Reading a nanobody interface on an archaeal proteasome assembly chaperone family protein

The target is a proteasome assembly chaperone family protein from Candidatus Bathyarchaeota archaeon, and the sequence shown may be only one domain of it. The binder is a nanobody, a single antibody domain that makes its contacts through three loops, CDR1, CDR2 and CDR3. All structures and binding outcomes below are computed, not measured.

Target sequence: MSVKEVFIKKFDKTIYLTLFEIENAVFAFFHEGKVKLGTLALSIPKTIEPNISSVLIGDKFIVTARILAEKLALKFNKIAFASIALDDDEATLLKVSIELLNKI

Starting binder sequence: QVQLVESGGGLVQAGGSLRLACIASGRTSKLLLTAWFRQAPGKEREFVAAIIELLDRTYYGESVKGRFTISRDNAKNTVYLQMNRLKPEDTAVYFCAAATRLSYRYADPSAYSFWGQGTQVTVSS

Structure prediction before any mutation:
Amino acid sequence: MSVKEVFIKKFDKTIYLTLFEIENAVFAFFHEGKVKLGTLALSIPKTIEPNISSVLIGDKFIVTARILAEKLALKFNKIAFASIALDDDEATLLKVSIELLNKI
Amino acid sequence: QVQLVESGGGLVQAGGSLRLACIASGRTSKLLLTAWFRQAPGKEREFVAAIIELLDRTYYGESVKGRFTISRDNAKNTVYLQMNRLKPEDTAVYFCAAATRLSYRYADPSAYSFWGQGTQVTVSS
């Protein structure tokens, strides 16, 4: 098991990605401040099947949460969970999240 | 405020090609989803294609899949619709639409906040 934390500073706030990797899965938390659970999606590491990802909890930014889980699953070739606990416009949120993924 | 302007419409023979452009201006940095819809006389507006701006993910209506390609030129802030093997049934006014939020209802016009004025495409037999 490994734990990694990366961040990006924005003018008045810091946005984190906290990543837990286990043998057969990864869990990524996108958050400000303390690590917390937001909209949660999961994905399997495939690209051509329908229903490769699903939202488990939450109703905000569900498309972004599924996309991030899909990207993580492919990056690690494992089942991936992505939690989004951010309050920003969706374009900014997605840009920052992709940038954080590039730091891991 | 976002303004969308379509161009590239016109008259073309069946089997021909056209490329439509949707040029966005104003506060475009928040755009995430851009789509083409079309409307033929007496018909409801039909979804043609969509692209997620940051990810190059694309979606197509069944009637155009394999013939049309949506793409983006980030340098020109422009989304293109390449239309190949055109049929008389493709005759319509083509509209560009954009949104600042992602939606799985990307084929529903209600997902989009900004609309262009439309460009006429006429395919003769």
């Amino acid at each position: 098991m490994s734990v990694k934390e990366v961040f990006i500073k924005k003018f008045d706030k810091t946005i984190y990605l906290t990543l837990f990797e286990i043998e057969n899965a990864v869990f990524a938390f996108f958050h400000e401040g303390k690590v917390k659970l937001g909209t949660l999606a999961l994905s399997i590491p495939k690209t051509i099947e329908p229903n490769i990802s699903s939202v488990l909890i939450g109703d905000k930014f569900i498309v972004t949460a599924r996309i991030l889980a899909e990207k993580l699953a492919l990056k690690f070739n494992k089942i991936a969970f992505a939690s989004i606990a951010l309050d920003d416009d969706e374009a900014t949120l997605l840009k920052v999240s992709i940038e954080l993924l590039n730091k891991i | 405020q976002v303004q969308l302007v379509e161009s590239g419409g016109g008259l073309v023979q069946a089997g021909g090609s056209l490329r439509l452009a949707c040029i966005a201006s104003g506060r475009t940095s928040k755009l995430l989803l851009t789509a083409w819809f079309r409307q033929a006389p007496g018909k409801e507006r039909e979804f043609v294609a969509a692209i997620i701006e940051l990810l190059d993910r694309t979606y197509y209506g069944e009637s155009v899949k394999g013939r049309f390609t949506i793409s983006r030129d980030n340098a020109k802030n422009t989304v293109y619709l390449q239309m190949n093997r055109l049929k008389p049934e493709d005759t319509a006014v083509y509209f560009c639409a954009a949104a600042t939020r992602l939606s799985y209802r990307y084929a529903d016009p209600s997902a989009y906040s900004f609309w262009g004025q439309g460009t006429q495409v006429t395919v003769s037999s």

Residues are numbered sequentially along each chain, not by an antibody scheme. The site lies mostly on target helices. One stretch offers Ile62, Val63, Thr64, Ile67, Glu70 and Lys71; the other offers Glu90, Ala91, Leu94, Lys95 and Ile98, with Asp89 in a loop just before it. The surface is therefore greasy in the middle, with charges around it.

In the starting model, CDR1 places binder Lys30 against target Asp89, with a salt bridge, and Leu32 on Glu90 and Ala91, while the backbone of Ser29 hydrogen-bonds to Lys95. In CDR2, Leu54 lies on Leu94 and Lys95, Leu55 on Ile67, and Arg57 pairs with Glu70. In CDR3, Leu102 covers Val63 and Glu90 and its backbone hydrogen-bonds to Glu90, while Tyr104 reaches Ile62, Val63 and Arg66. This design is the first reference. Each mutant is compared with the current reference, which is replaced only when a mutant is predicted to do better.

Binder Ile52, in CDR2, makes only light contact with target Ile67. What would you expect if I52D were applied to the binder and then tested against the target?

Result: Expect weaker binding, probably. The model settles on no reliable complex, so no new contacts can be read. A likely reason is that the mutation puts a negative charge where an oily side chain sat near an oily target residue. The reference is unchanged.

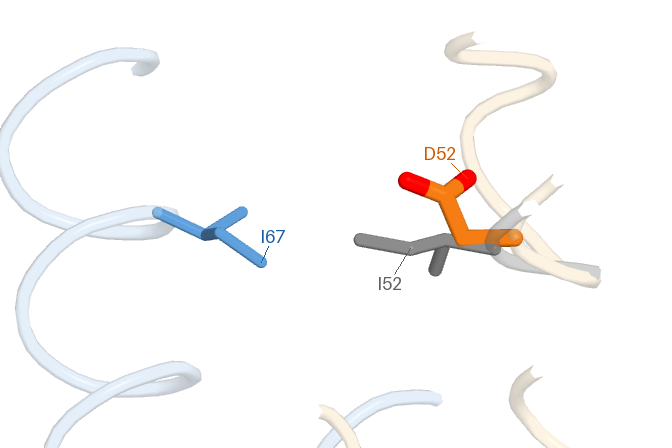
Close-up of I52D, with the old side chain in gray, the new one in orange and the target's Ile67 in blue. Dashes in these pictures mark polar contacts in a single prediction; a bond that most other predictions lack is treated as absent in the text.

Next door, binder Leu55 lies against the same target Ile67. If we introduced L55V, should we expect the binder to improve?

Result: Yes, improvement expected. Val55 still rests on Ile67, so the contact list does not account for the gain. Valine is smaller but still hydrophobic, and perhaps it simply fits better here. L55V is carried forward, and the mutant becomes the reference.

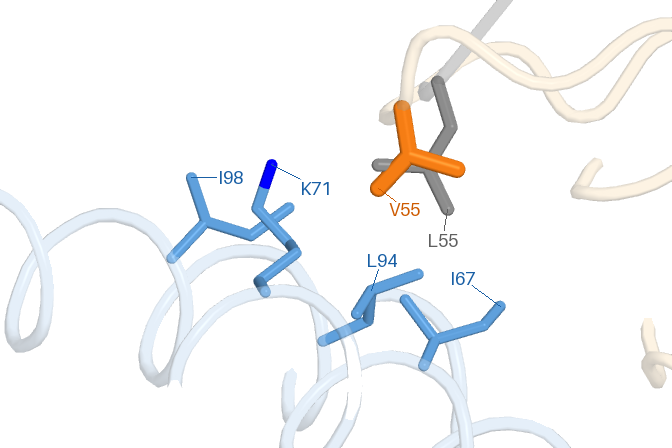
Close-up of L55V, with target residues Ile67, Lys71, Leu94 and Ile98.

Now take three mutations together: K30R, L32F and Y104W. In the reference, binder Lys30 sits on target Asp89, Leu32 on Glu90 and Ala91, and Tyr104 on Val63 and Arg66. Would this mutant bind the target any differently from the reference?

Result: Yes, much more weakly, by prediction. No dependable pose emerges. K30R keeps the positive charge, so the bulkier aromatic rings at 32 and 104 are the likelier suspects, but the trio cannot separate them. The reference stands.

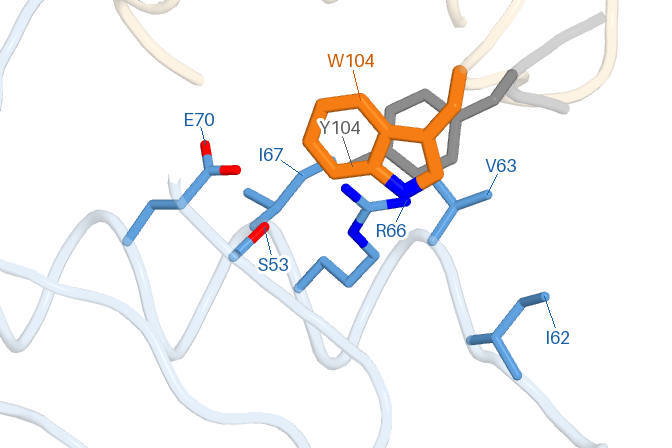
Close-up of Y104W, with binder Ser53 and target residues Ile62, Val63, Arg66, Ile67 and Glu70.

Another triple mutant combines L32Y, S103V and Y104E. Binder Leu32 and Tyr104 have the contacts just described, while Ser103 only grazes target Val63. What would you expect when it is tested against the target?

Result: Expect much weaker binding, in all likelihood. Again the modelled complex is not trustworthy. One possible cause is Tyr32, which brings a larger, more polar side chain to a spot held by leucine, but Glu104 may matter as much. None of the three is carried forward.

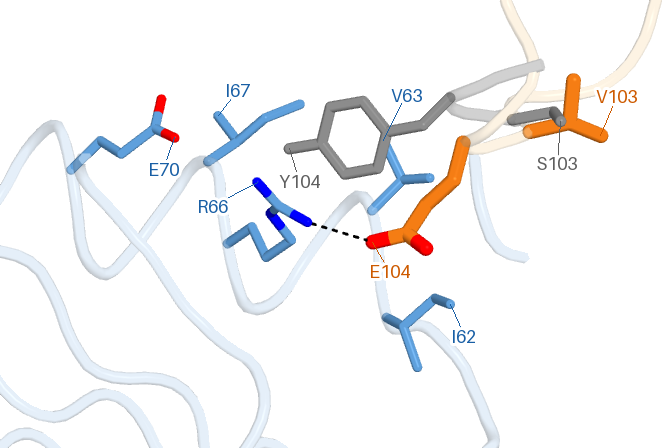
Close-up of Y104E and S103V, with target residues Ile62, Val63, Arg66, Ile67 and Glu70.

Consider K30F, R57K and R101S. Binder Lys30 lies on target Asp89, Arg57 holds a salt bridge with Glu70, and Arg101 has slight contact with Glu90. If we introduced all three, should we expect the binder to improve?

Result: No, expect a steep decline. Yet the contacts look almost intact: Phe30 still covers Asp89, Lys57 keeps the salt bridge, and Ser101 stays near Glu90. They do not explain the size of the loss. Two positive charges facing acidic target residues are gone, at 30 and 101, which may contribute. The reference remains.

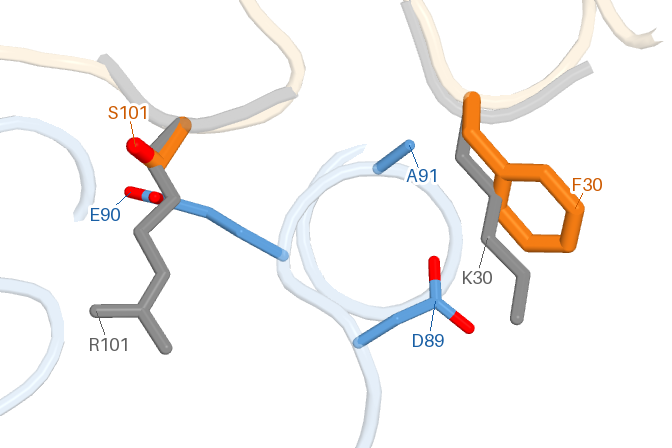
Close-up of K30F and R101S, with target residues Asp89, Glu90 and Ala91.

The next mutant carries I52Q, R101K and Y104G. Binder Ile52 lightly touches target Ile67, Arg101 lightly touches Glu90, and Tyr104 covers Val63 and Arg66. Would these mutations leave the binder binding the target any differently from the reference?

Result: Yes, more weakly, as modelled. Gln52 makes slight contact with Val63 and Ile67, Lys101 stays close to Glu90, and Gly104 keeps only a trace of Val63. Val55 gains contact with Lys71. A polar side chain at 52 may be part of the problem, but the three mutations are not separated. The reference holds.

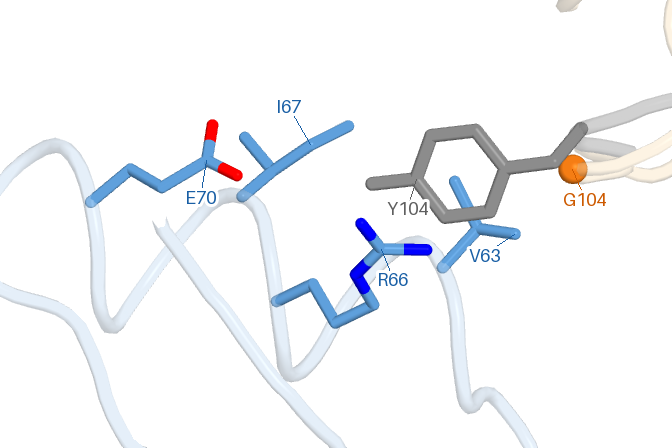
Close-up of Y104G, with target residues Val63, Arg66, Ile67 and Glu70.

Binder Val55, resting on target Ile67, is now tested alone. What would you expect if V55A were applied?

Result: Expect weaker binding, likely. Ala55 still meets Ile67, and Lys30 even gains a hydrogen bond to target Thr92. The probable reason is size: alanine offers less hydrophobic surface than valine. Val55 stays in the reference.

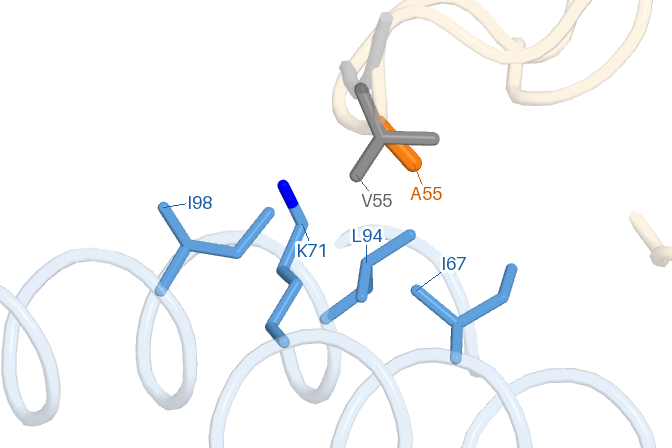
Close-up of V55A, with target residues Ile67, Lys71, Leu94 and Ile98.

Here L32Y and Y104E return, this time with L54E. Binder Leu54 lies on target Leu94 and Lys95; Leu32 covers Glu90 and Ala91, and Tyr104 covers Val63 and Arg66. If we introduced these three, should we expect the binder to improve?

Result: No, expect a sharp decline. The model gives no pose worth reading. Glu54 could attract Lys95 but would also set a charge beside Leu94, and since L32Y and Y104E have already appeared in a failing mutant, L54E cannot be blamed on its own. The reference is kept.

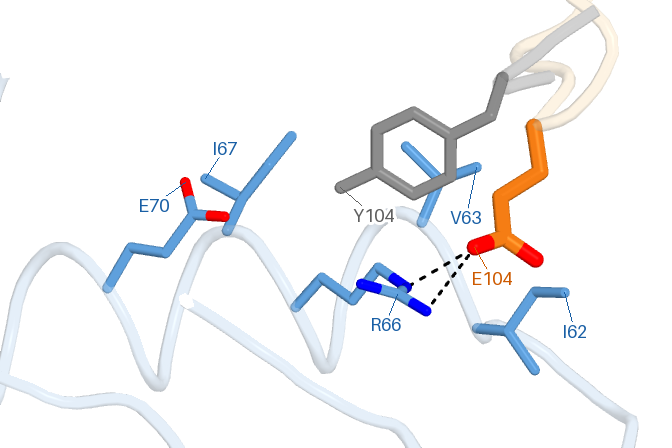
Close-up of Y104E, with target residues Ile62, Val63, Arg66, Ile67 and Glu70.

Now R57N, T100Y and L102T. Binder Arg57 pairs with target Glu70, Thr100 brushes Glu90, and Leu102 covers Val63 and Glu90 with a backbone hydrogen bond to Glu90. Does this mutant bind the target any differently from the reference?

Result: Yes, more weakly, by prediction. Thr102 keeps its neighbors and adds a hydrogen bond to Glu90, and Val55 gains Lys71. Tyr100, however, has no lasting contact, and Asn57 only skims Ile67, Glu70 and Lys71. Losing the salt bridge is a plausible cause, though not an isolated one. The reference is unchanged.

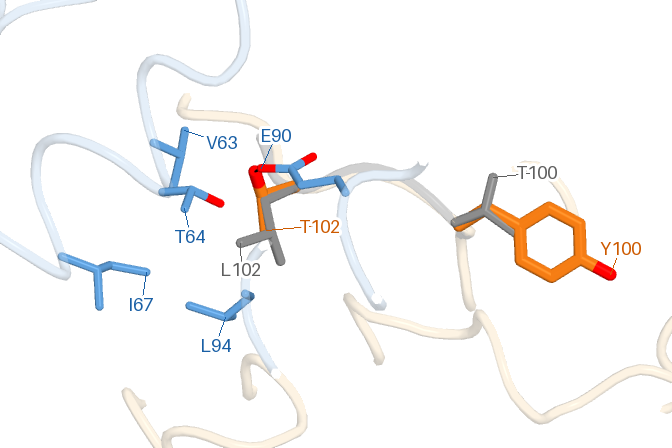
Close-up of L102T and T100Y, with target residues Val63, Thr64, Ile67, Glu90 and Leu94.

Binder Tyr104, set against target Val63 and Arg66, is next changed alone. What would you expect from Y104R?

Result: Expect roughly unchanged binding. Arg104 gives up both neighbors and lies on Ile62 instead. The exchange seems to balance out, which suggests that the tyrosine ring is not essential here. With no gain predicted, the reference keeps Tyr104.

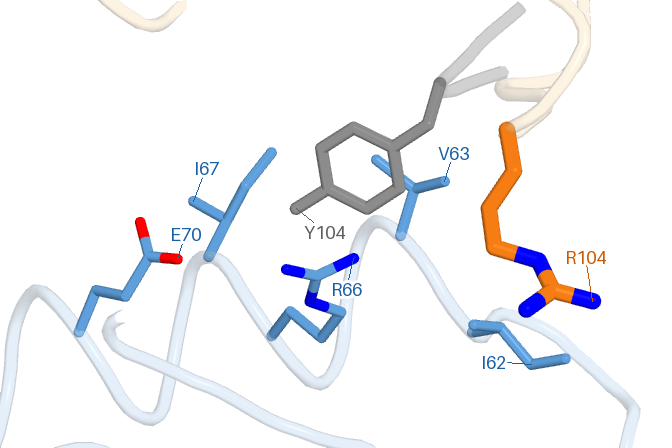
Close-up of Y104R, with target residues Ile62, Val63, Arg66, Ile67 and Glu70.

Three mutations follow: L32I, L54V and Y104A. Binder Leu32 covers target Glu90 and Ala91, Leu54 covers Leu94 and Lys95, and Tyr104 covers Val63 and Arg66. If we introduced them, should we expect the binder to improve?

Result: Yes, improvement expected. Ile32 now also reaches Leu94, and Val54 also reaches Ile98, while Ala104 only grazes Val63. The added hydrophobic contact in CDR1 and CDR2 may outweigh what CDR3 gives up, but the mutations are not tested apart. All three are carried forward in the new reference.

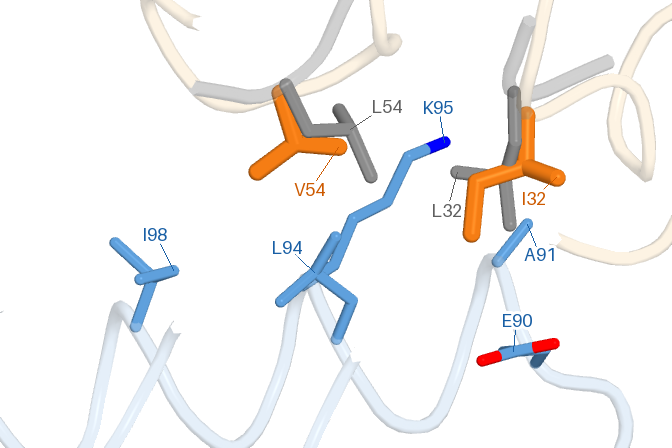
Close-up of L54V and L32I, with target residues Glu90, Ala91, Leu94, Lys95 and Ile98.

Binder Ile32 now sits on target Glu90, Ala91 and Leu94. Would I32F leave the binder binding the target any differently from the reference?

Result: Yes, far more weakly, as computed. No convincing pose is found. Because this mutation stands alone, the loss belongs to it: phenylalanine is hydrophobic too, so its larger, flat ring is probably what fails to fit. Ile32 stays.

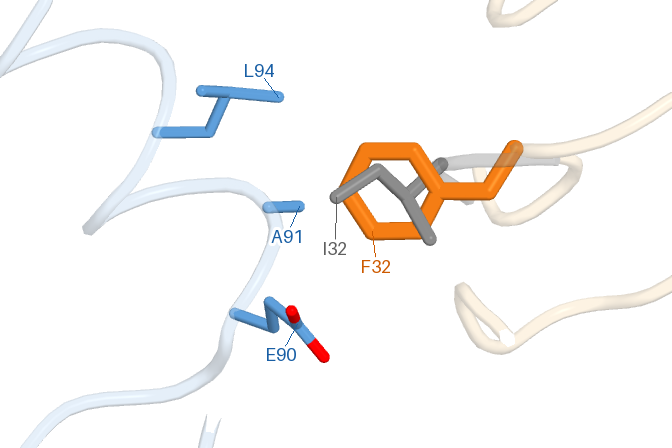
Close-up of I32F, with target residues Glu90, Ala91 and Leu94.

The next mutant has K30N, R57F and L102N. Binder Lys30 lies on target Asp89, Arg57 meets Ile67 and pairs with Glu70, and Leu102 covers Val63 and Glu90 with its backbone hydrogen bond. What would you expect against the target?

Result: Expect much weaker binding, very probably. The modelled complex falls below what can be trusted. The mutations remove two positive charges that face acidic residues and one oily side chain near Val63; any of these could hurt, and their shares are unknown. The reference stays.

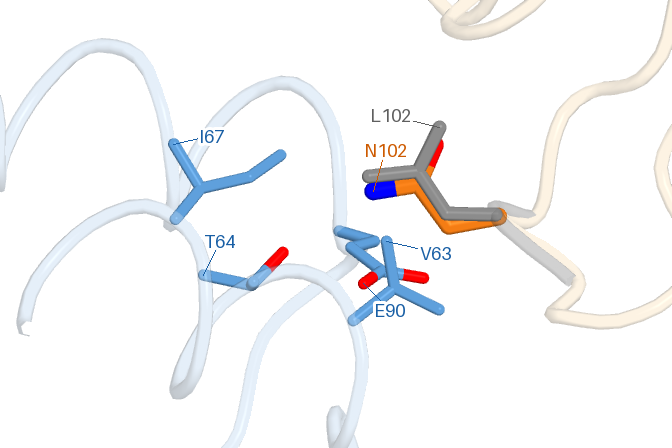
Close-up of L102N, laid onto the earlier design's pose, with target residues Val63, Thr64, Ile67 and Glu90.

Binder Leu31, in CDR1, comes only faintly near target Ala91. If we introduced L31M, should we expect the binder to improve?

Result: No, expect no meaningful change. Met31 has the same faint contact with Ala91. One hydrophobic side chain replaces another at the edge of the interface, so little is at stake. Leu31 is retained.

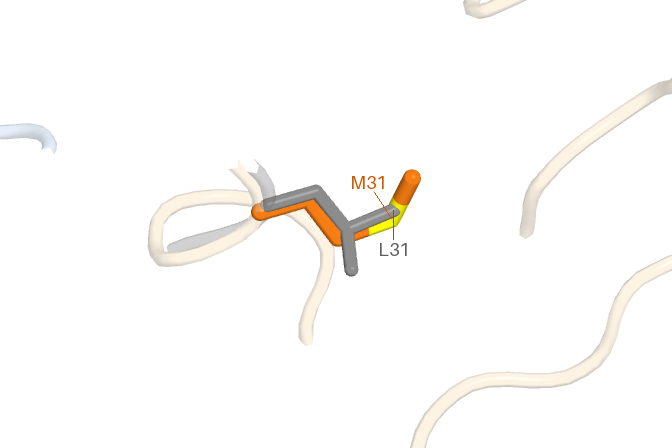
Close-up of L31M, where no target residue is close enough to be drawn.

Back to binder Ile32, on target Glu90, Ala91 and Leu94. Would I32P make the binder bind the target any differently from the reference?

Result: Yes, more weakly, according to the model. Pro32 keeps Ala91 but loses Glu90 and Leu94. The reduced contact is the likely reason. The reference retains Ile32.

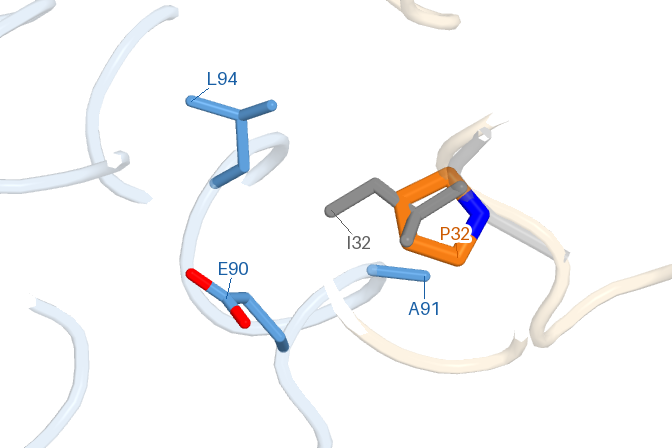
Close-up of I32P, with target residues Glu90, Ala91 and Leu94.

Finally in this region, V54Y comes with A104P and D108S. Binder Val54 covers target Leu94, Lys95 and Ile98, Ala104 barely reaches Val63, and Asp108 has no steady contact. What would you expect of this mutant?

Result: Expect stronger binding, probably. Tyr54 gives up Ile98 but gains Ala91 while keeping Leu94 and Lys95, and Pro104 now lies on Ile62 and Val63. Ser108 still touches nothing steadily. The wider contact at 54 and 104 may explain the gain, without showing which matters more. All three mutations join the reference.

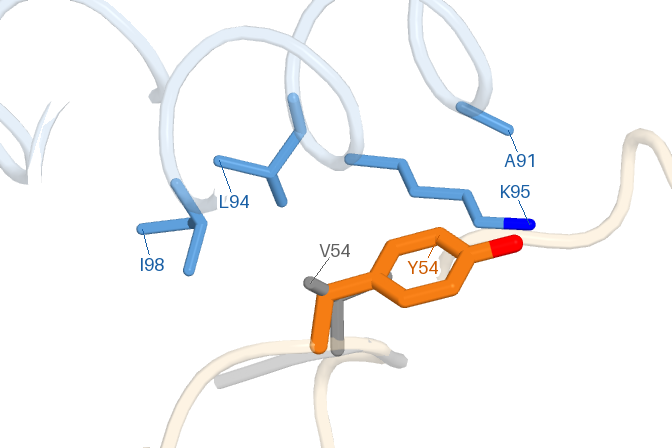
Close-up of V54Y, with target residues Ala91, Leu94, Lys95 and Ile98.

Consider Y54I, R101S and L102W. Binder Tyr54 covers target Ala91, Leu94 and Lys95, Arg101 skims Glu90, and Leu102 covers Val63 and Glu90 with its backbone hydrogen bond. If we introduced these, should we expect the binder to improve?

Result: No, expect a severe decline. The model offers no pose to rely on. Tryptophan is much bulkier than leucine and may not fit at 102, but the other two mutations cannot be cleared. The reference is not replaced.

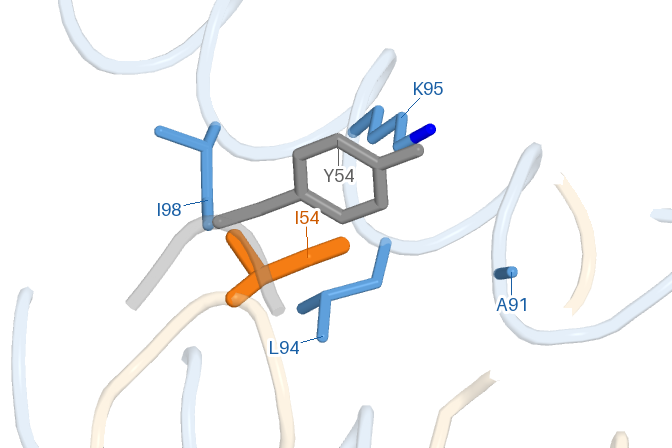
Close-up of Y54I, with target residues Ala91, Leu94, Lys95 and Ile98.

The best design overall is therefore the last reference, which carries L32I, L54Y, L55V, Y104P and D108S relative to the start. It is predicted to bind far better than the starting design, with a confidently modelled interface.

Final binder sequence: QVQLVESGGGLVQAGGSLRLACIASGRTSKLILTAWFRQAPGKEREFVAAIIEYVDRTYYGESVKGRFTISRDNAKNTVYLQMNRLKPEDTAVYFCAAATRLSPRYASPSAYSFWGQGTQVTVSS

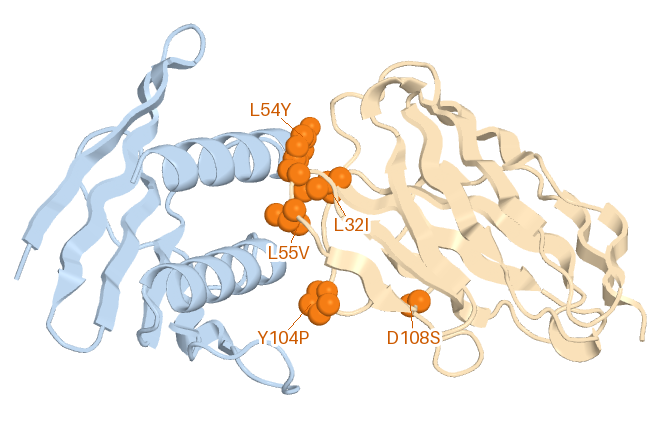
The whole final complex, with the target in pale blue, the binder in pale orange and the side chains that differ from the start as orange spheres.

What does this target want from a binder? The predictions favor compact hydrophobic side chains facing its helices. At binder position 32, isoleucine suits Glu90, Ala91 and Leu94; phenylalanine and proline each do worse alone, and tyrosine appears only in failing combinations. At 55, valine is favored over both leucine and alanine, which points to a middling size. At 54, tyrosine belongs to the best design, over Ala91, Leu94 and Lys95, though its own share of the gain is untested.

Around that core, the predictions favor keeping Lys30 by Asp89, Arg57 paired with Glu70, and Leu102 on Val63 and Glu90. Mutants that change these do poorly, but always in combination, so the advice is cautious. Position 104 is more forgiving: arginine matches tyrosine, and proline sits in the best design on Ile62 and Val63. Avoid aspartate at 52, and be wary of large aromatic rings at 32.